Changing a small binder against a TetR-family regulator from Bradyrhizobium

An exposed tryptophan stands out on the surface this binder is aimed at, a broad aromatic side chain on a helix, with glutamine, serine and valine close by and several arginines around it. The target is a transcriptional regulator of the TetR family from Bradyrhizobium, and the sequence used here may be one domain of it. Proteins of this family typically bind DNA and switch genes off until a small molecule releases them. The binder is a minibinder of 84 residues. Every structure and every outcome below comes from computation, not from an experiment, and any of them could be mistaken.

Target sequence: MARPRTFDPDTVLDAALQVFWSKGFHGTSFDDITAVSGLTKPSLYAAFGDKNALFRKALDRYHGFLLKRTKTQLAKGVTAREAIAAWLADYIPLCTGSRGARGCFSINTLTDSALDDAEITGSAIRFYRDLEAMVAARLTQGASEFPDDFNAAATARTMIAAYAGLMVLAKDAPSAAETKAVAAQLLRLLDTPS

Starting binder sequence: MSATISKLIAAMRIKSEEERRQTVLDALAQLIAEAEEEDDKAALREVEANYKEKGLKPKFEFTMGLQFFLTNEEVLLLVKNINQ

Structure prediction before any mutation:
Amino acid sequence: MARPRTFDPDTVLDAALQVFWSKGFHGTSFDDITAVSGLTKPSLYAAFGDKNALFRKALDRYHGFLLKRTKTQLAKGVTAREAIAAWLADYIPLCTGSRGARGCFSINTLTDSALDDAEITGSAIRFYRDLEAMVAARLTQGASEFPDDFNAAATARTMIAAYAGLMVLAKDAPSAAETKAVAAQLLRLLDTPS
Amino acid sequence: MSATISKLIAAMRIKSEEERRQTVLDALAQLIAEAEEEDDKAALREVEANYKEKGLKPKFEFTMGLQFFLTNEEVLLLVKNINQ
């Protein structure tokens, strides 16, 4: 008689996250997840629900990790410019070379036109809105560092659009020089007019 | 797969916590030394510091910290070994 496996739901969810990120929603079966996690199909269904529910939980875990990471970087430095530089220094290199080959799990989800689940797509939309709000809040905290006509909201929107674009372009394995050039241009949005 | 990455992935199956810790720290130090970019060294030093403080608890943050230095295949193998 096979002994039941003890499992940690978070460990299984982390395994599922990596499979979904690597293979996409449609390319992933529960067999793929059992192979990585060691859990049986009935146990996966019992613990997490159907494939949509498991994918949504994996996506939410990915979002939580990135939001926590962004919060940490934006708390660094004294000025808003220094905080944004720390955030860029943390994430732009991850879009460089072979490291970005999987792209962004959230962007991949948002752009999957065949995925018809409002909770899943809503989660990806909320993540990007939350990320934008964090950048905008940090810029607003530093408002005295900028001219009176500085538009913190528009600047944050621009930086998040560039973030999403870089995550798509990361699949092309851009050079360090190329990604650092983007980071330099984004920081120039914070410079005083000459 | 590099010898250093292979060592790190295999270390997840080491039963002795003390032996696993030393093997992981040795592999992380070597990855830091091998990295060409200072930003990569800094990211790997963050993984090393978190591991010294917290070990594999939580496993998710260790995996996510490393996943940008691994191929898709290497990440899945790392996760499989962590779960074994």

The tryptophan is W21 of the target. In the starting model the binder's helix 4 covers it with M64, Q67 and F68, while F60 sits further along on D14, L17, R61 and F65. Helix 5 of the binder runs over Q18, V19 and S22 of the target. Acidic binder residues face the target's basic ones: E37 pairs with K180, D40 with R99 and E46 with R69. The starting design is the first current lead, and each trial is compared with whichever design holds that place.

Trial 1 is L76E. L76 is in the binder's helix 5, where its greasy side chain rests on Q18 and V19 of the target. L76E is likely a setback, and a large one, so the starting design remains the current lead. The model finds no dependable placement for the variant, so E76 has no contacts to read. A likely reason is that a charged carboxylate is a poor replacement for an oily side chain beside V19.

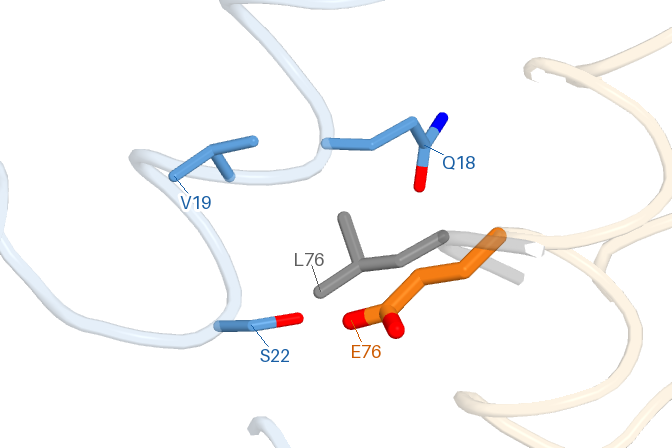
L76E in close-up, with the old side chain gray, the new one orange and the target's Q18, V19 and S22 in blue. Throughout, dashed lines are the polar contacts of just the one model drawn; a bond that most other predictions lack is treated as absent in the text.

Trial 2 makes two substitutions together, D39S and E61K. D39, in the binder's helix 3, lies against P93 of the target. E61, in helix 4, forms a salt bridge with the target's K68. If D39S and E61K were made, binding of this binder to the target would probably be badly compromised, and the current lead stays as it is. Again no trustworthy placement emerges. E61K would set a positive charge near the positive K68, which may contribute, but the two substitutions were not separated and neither can be blamed alone.

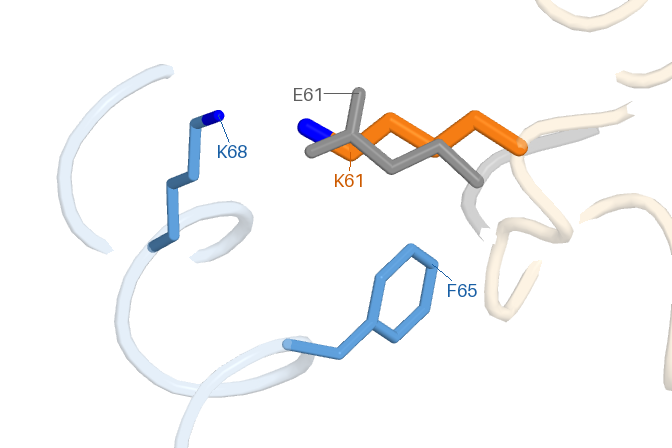
E61K, with the variant laid onto the earlier design's pose, near the target's F65 and K68.

Trial 3 is G65L, in the middle of the binder's helix 4. G65 has no side chain beyond a hydrogen and makes no steady contact with the target. So, the G65L variant versus the current lead: the variant is predicted to bind tighter. It becomes the new lead. L65 only grazes R69 of the target, so the contacts do not really explain the gain. What is certain is that the position now carries oily bulk where it had none.

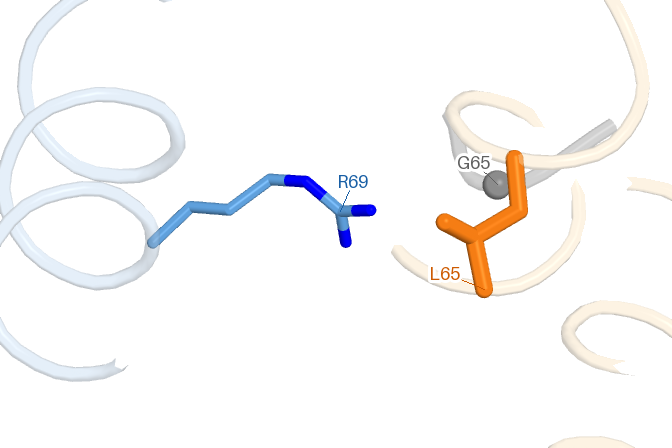
G65L in close-up, with the target's R69.

Trial 4 is F60Y. F60, in helix 4, packs against D14, L17, R61 and F65 of the target. The F60Y substitution is predicted to compromise affinity for the target severely, and it is not kept. Y60 still packs on D14, R61 and F65 but no longer on L17, and elsewhere the binder's N83 picks up a hydrogen bond to the backbone of V36. The ring is still there, so the added hydroxyl is the suspect: it brings polarity to a spot that includes the oily L17 and F65.

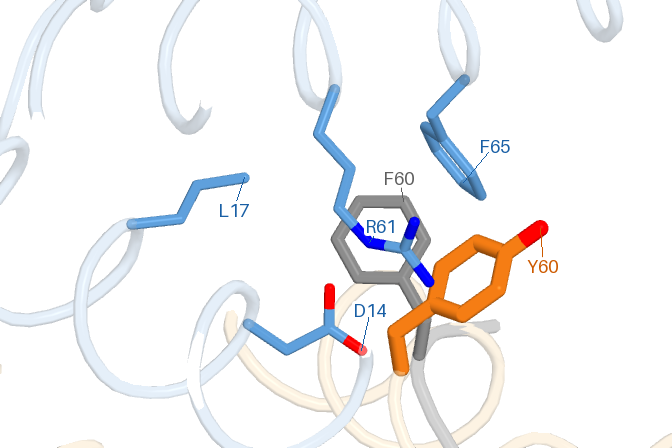
F60Y in close-up, with the target's D14, L17, R61 and F65.

Trial 5 returns to L76E, now in the lead that carries L65. As before, L76 packs on the target's Q18 and V19. Here's what L76E is predicted to do to this binder: it lowers affinity by a wide margin. The lead is unchanged. This time the variant can be placed, but E76 has no steady contact with the target. The same inference holds as in the first trial: a charged side chain seems unable to take over from an oily one here.

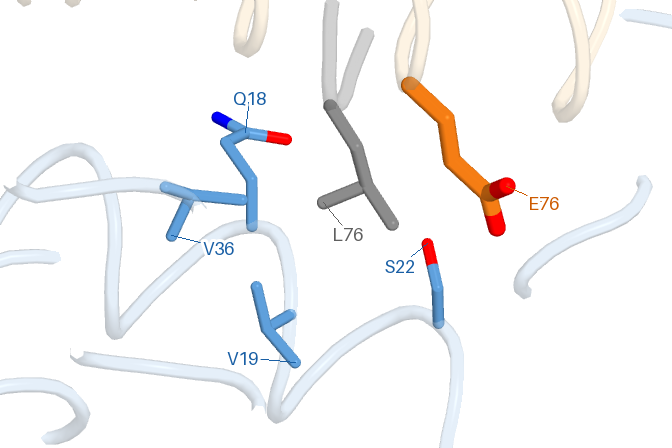
L76E in the design carrying L65, with the target's Q18, V19, S22 and V36.

Trial 6 is E46Y. E46, in the binder's helix 3, makes a salt bridge with R69 of the target, though it also sits near D90, which carries the same negative charge. I'd call E46Y a predicted loser for binding the target, and a heavy one; E46 stays. Y46 does no more than brush R69. Tyrosine is neutral, so it ends the awkward closeness to D90 but also gives up the attraction to R69, and the second effect probably matters more.

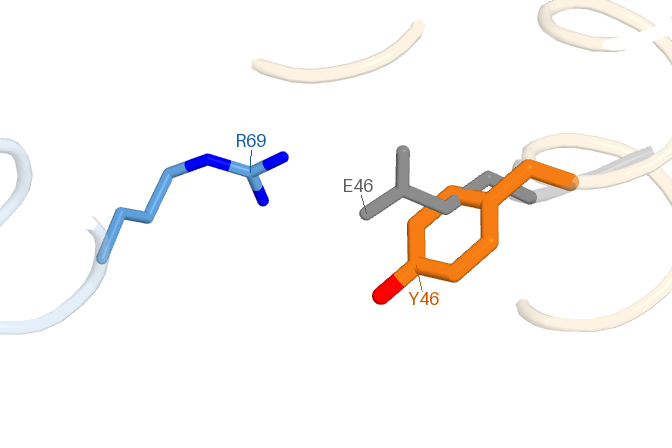
E46Y in close-up, with the target's R69.

Trial 7 combines Q67N and N83S. Q67, in helix 4, packs on W21 and hydrogen-bonds to R102 of the target. N83, near the end of helix 5, packs on T11 and S37. Q67N with N83S is likely an improvement, and the pair is carried forward. N67 keeps its packing on W21 but now hydrogen-bonds to Q18 instead of R102, while S83 keeps S37 and loses T11. Both new side chains are shorter and still polar, which seems to suit the surface, but the credit belongs to the pair because neither was tried alone.

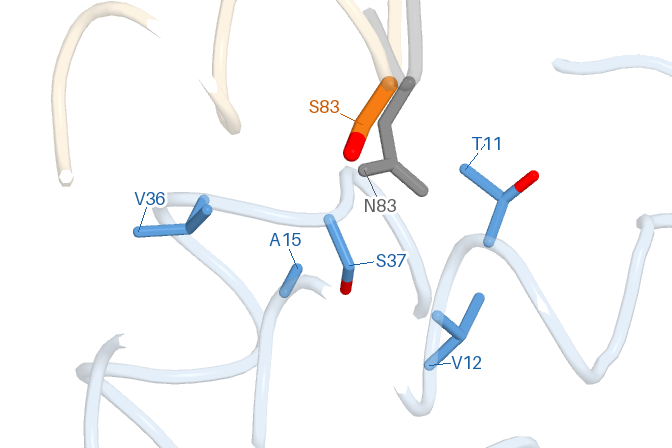
N83S in close-up, with the target's T11, V12, A15, V36 and S37.

Trial 8 is F68P, toward the end of helix 4. F68 packs on W21, L94 and R99 of the target. If F68P were made, binding of this binder to the target would probably be improved, so P68 joins the lead. P68 keeps only the packing on L94. Nearby, N72 gains a hydrogen bond to the backbone of S22, and N67 loses its bond to Q18. Giving up a large aromatic ring beside W21 would not normally be expected to help, and the contacts do not settle why it does here.

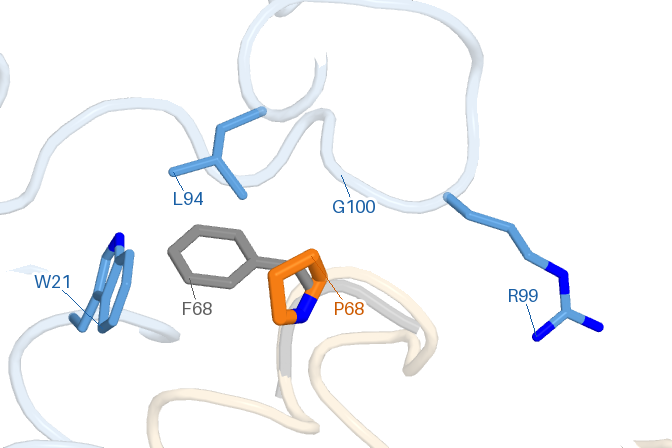
F68P in close-up, with the target's W21, L94, R99 and G100.

Trial 9 is D39A. In the present lead, D39 of helix 3 forms a salt bridge with K180 of the target. So, the D39A variant versus the current lead: the variant is predicted to bind far weaker. D39 is retained. No reliable placement is found for the variant. Alanine has no charge to offer K180, which is the simplest explanation.

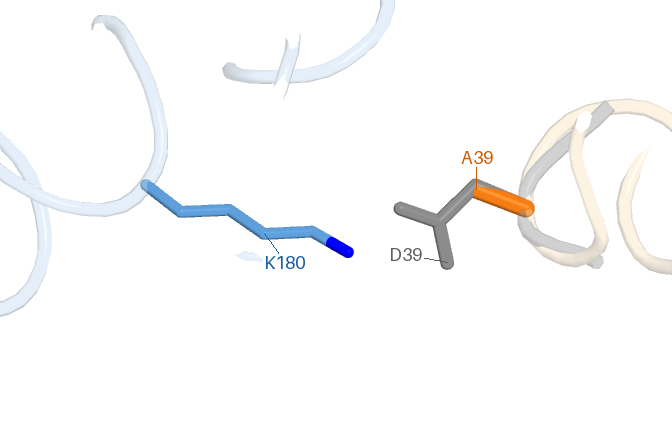
D39A, with the variant laid onto the earlier design's pose, near the target's K180.

Trial 10 pairs D39P with S83P. D39 holds its salt bridge with K180, and S83 packs on S37. The D39P and S83P substitutions together are predicted to compromise affinity for the target severely, and the lead does not change. P39 lies only loosely near P93 and R99, and P83 loosely near T11. N72 also loses its bond to the backbone of S22, and V79 its packing on V36. Like alanine, proline cannot answer the charge on K180, but how much S83P adds is unknown.

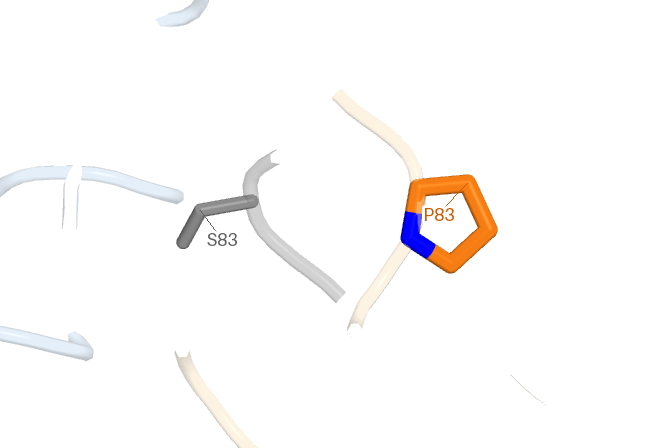
S83P, with the old binder laid onto the new pose; no target residue is close enough to be drawn.

Trial 11 is V75A. V75, in helix 5, packs on Q18 and R102 of the target. Here's what V75A is predicted to do to this binder: it keeps affinity about unchanged. The lead keeps V75. A75 makes only light contact with the same residues, T63 lets go of Q18 and V79 of V36, while N67 gains a hydrogen bond to R102. Perhaps that new bond offsets the lost bulk.

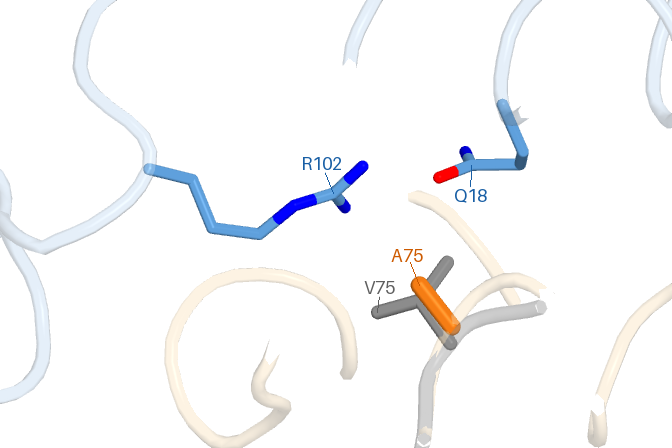
V75A in close-up, with the target's Q18 and R102.

Trial 12 is T63A. T63, in helix 4, packs on the target's Q18. I'd call T63A a predicted loser for binding the target, by a wide margin, and T63 stays. A63 hardly reaches Q18, and L76 loses its packing there too, although N67 gains hydrogen bonds to Q18 and R102. The smaller side chain may leave Q18 poorly covered. That is only a partial account, since V75A also cost T63 its packing on Q18 without a predicted penalty.

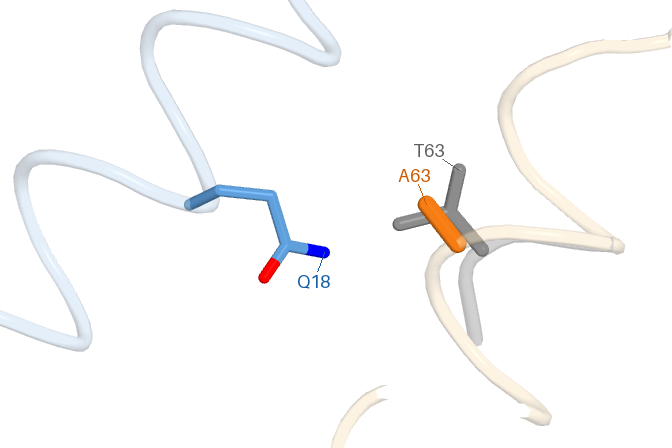
T63A in close-up, with the target's Q18.

Trial 13 is K80P. K80, in helix 5, packs on V36 of the target. K80P is likely a setback, again a large one, and is left out of the lead. The whole binder shifts. P80 sits only lightly by A35 and V36, and the D39 salt bridge with K180 is lost, along with T63's packing on Q18 and N72's bond to the backbone of S22. In return, the backbone of F60 hydrogen-bonds to D14, E61 packs on F65, and N67 bonds to the backbone of L94. Losing the charge pairing with K180 probably contributes to the drop.

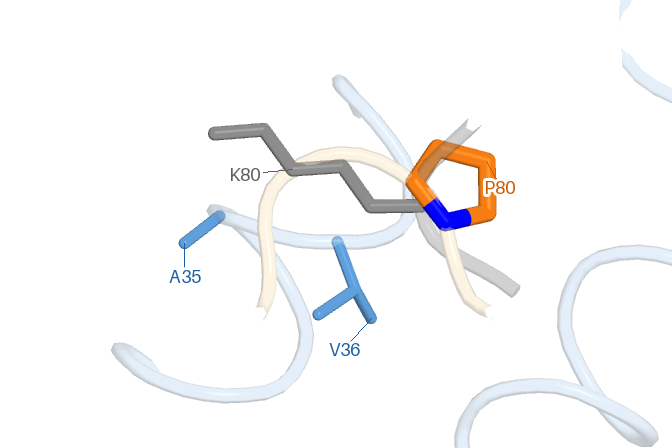
K80P in close-up, with the target's A35 and V36.

Trial 14 is D39E, at the position whose aspartate pairs with K180. If D39E were made, binding of this binder to the target would probably be untouched, or nearly so. The lead keeps D39. E39 holds the salt bridge with K180 and also packs on P93. The negative charge is preserved, which likely explains why the longer side chain is tolerated.

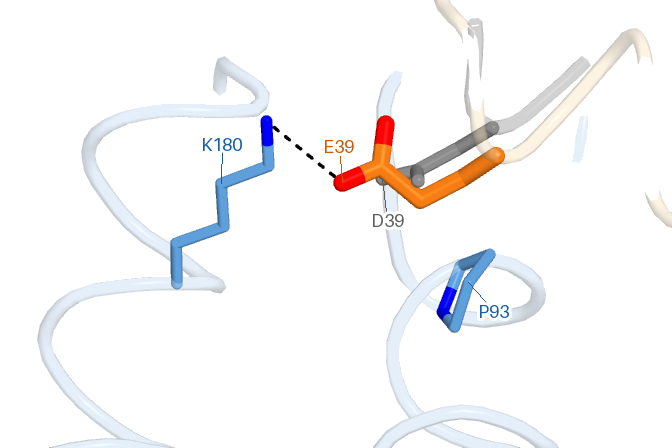
D39E in close-up, with the target's P93 and K180.

Trial 15 is L76M. In the current lead, L76 packs on Q18, V19 and S22 of the target. So, the L76M variant versus the current lead: the variant is predicted to bind weaker, plainly though not drastically. L76 stays. M76 keeps V19 only. N67 gains a hydrogen bond to Q18, but N72 loses its hydrogen bonds to S22 and R102. Methionine is also oily, so the loss probably reflects its different shape and poorer fit.

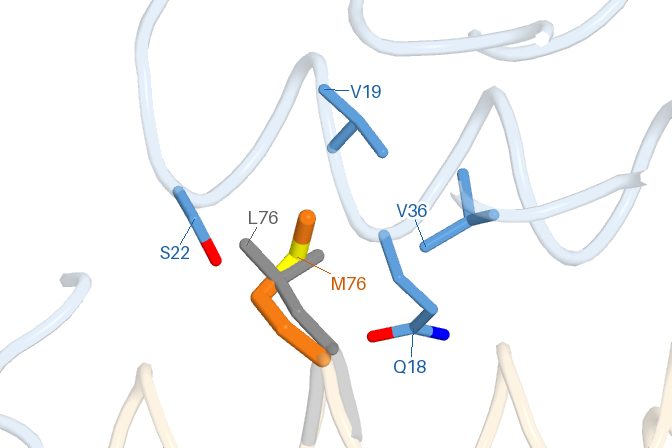
L76M in close-up, with the target's Q18, V19, S22 and V36.

Trial 16 is L70M. L70 lies in the loop between helices 4 and 5 and only skims R102 of the target. The L70M substitution is predicted to compromise affinity for the target severely, and L70 remains. The model cannot place the variant with confidence. With so little contact beforehand and none to read afterward, the contacts do not explain the result.

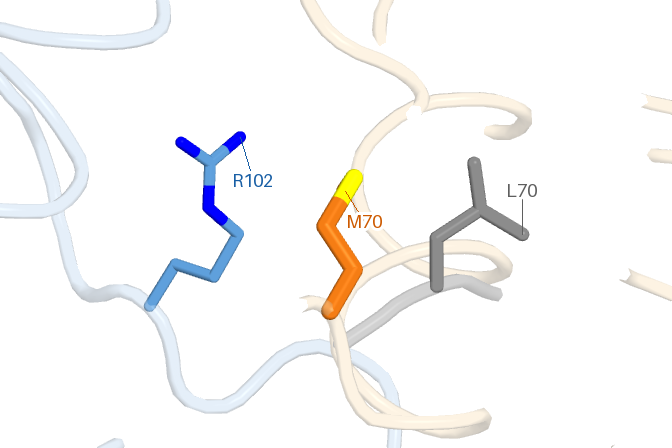
L70M, with the variant laid onto the earlier design's pose, near the target's R102.

Trial 17 is N72Q. N72, in helix 5, hydrogen-bonds to the side chains of S22 and R102 and to the backbone of S22, and packs on both residues. Here's what N72Q is predicted to do to this binder: it lowers affinity, by a plain margin. N72 is kept. Q72 still packs on S22 and R102 but makes none of those hydrogen bonds. N67 gains a bond to Q18 and loses its packing on W21. Glutamine carries the same amide on a longer side chain, so length is the likely problem.

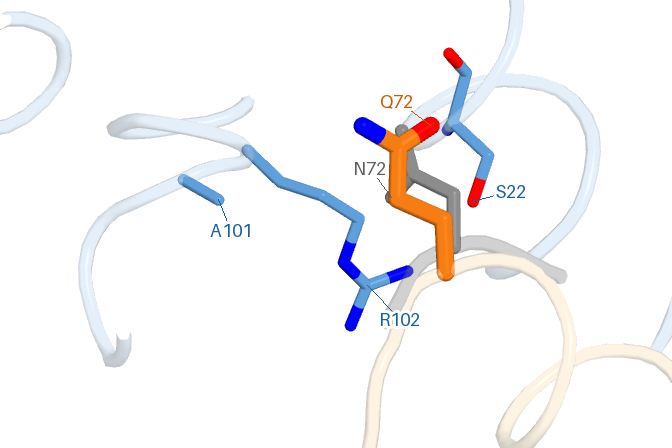
N72Q in close-up, with the target's S22, A101 and R102.

The overall best is therefore the design from trial 8, which carries G65L, Q67N, N83S and F68P. It is predicted to bind far better than the starting design.

Final binder sequence: MSATISKLIAAMRIKSEEERRQTVLDALAQLIAEAEEEDDKAALREVEANYKEKGLKPKFEFTMLLNPFLTNEEVLLLVKNISQ

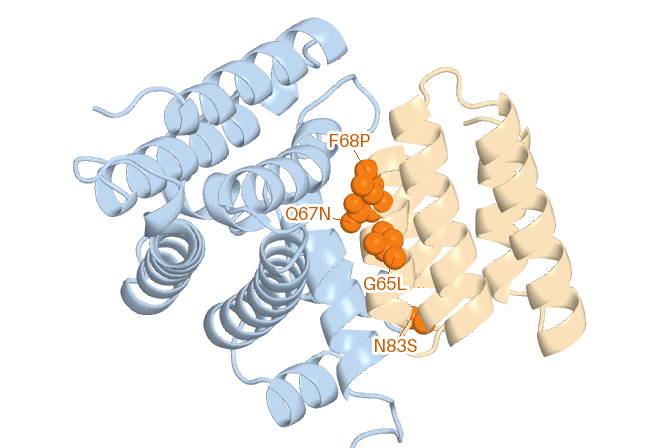
The whole final complex, target pale blue and binder pale orange, with the side chains that differ from the start as orange spheres.

Taken together, the predictions favor a binder that matches this target's charges at its edge and fits its helices closely in the middle. Position 39 wants an acid facing K180: aspartate and glutamate do about equally well, alanine does far worse, and serine and proline fail in company with other substitutions. Position 46 favors glutamate for R69 over a neutral tyrosine. Position 60 wants a phenylalanine without a hydroxyl, and position 76 wants leucine, with methionine worse and glutamate much worse. Position 72 wants asparagine, whose length suits S22 and R102. Threonine is favored over alanine at 63, and lysine over proline at 80, while 75 accepts valine or alanine. Leucine at 65 and proline at 68 are favored for reasons the contacts leave open, as is leucine over methionine at 70. Asparagine at 67 and serine at 83 are supported only as a pair. The things to avoid are charge in the oily contact at 76, loss of the acids facing K180 and R69, and the assumption that a similar side chain will fit equally well.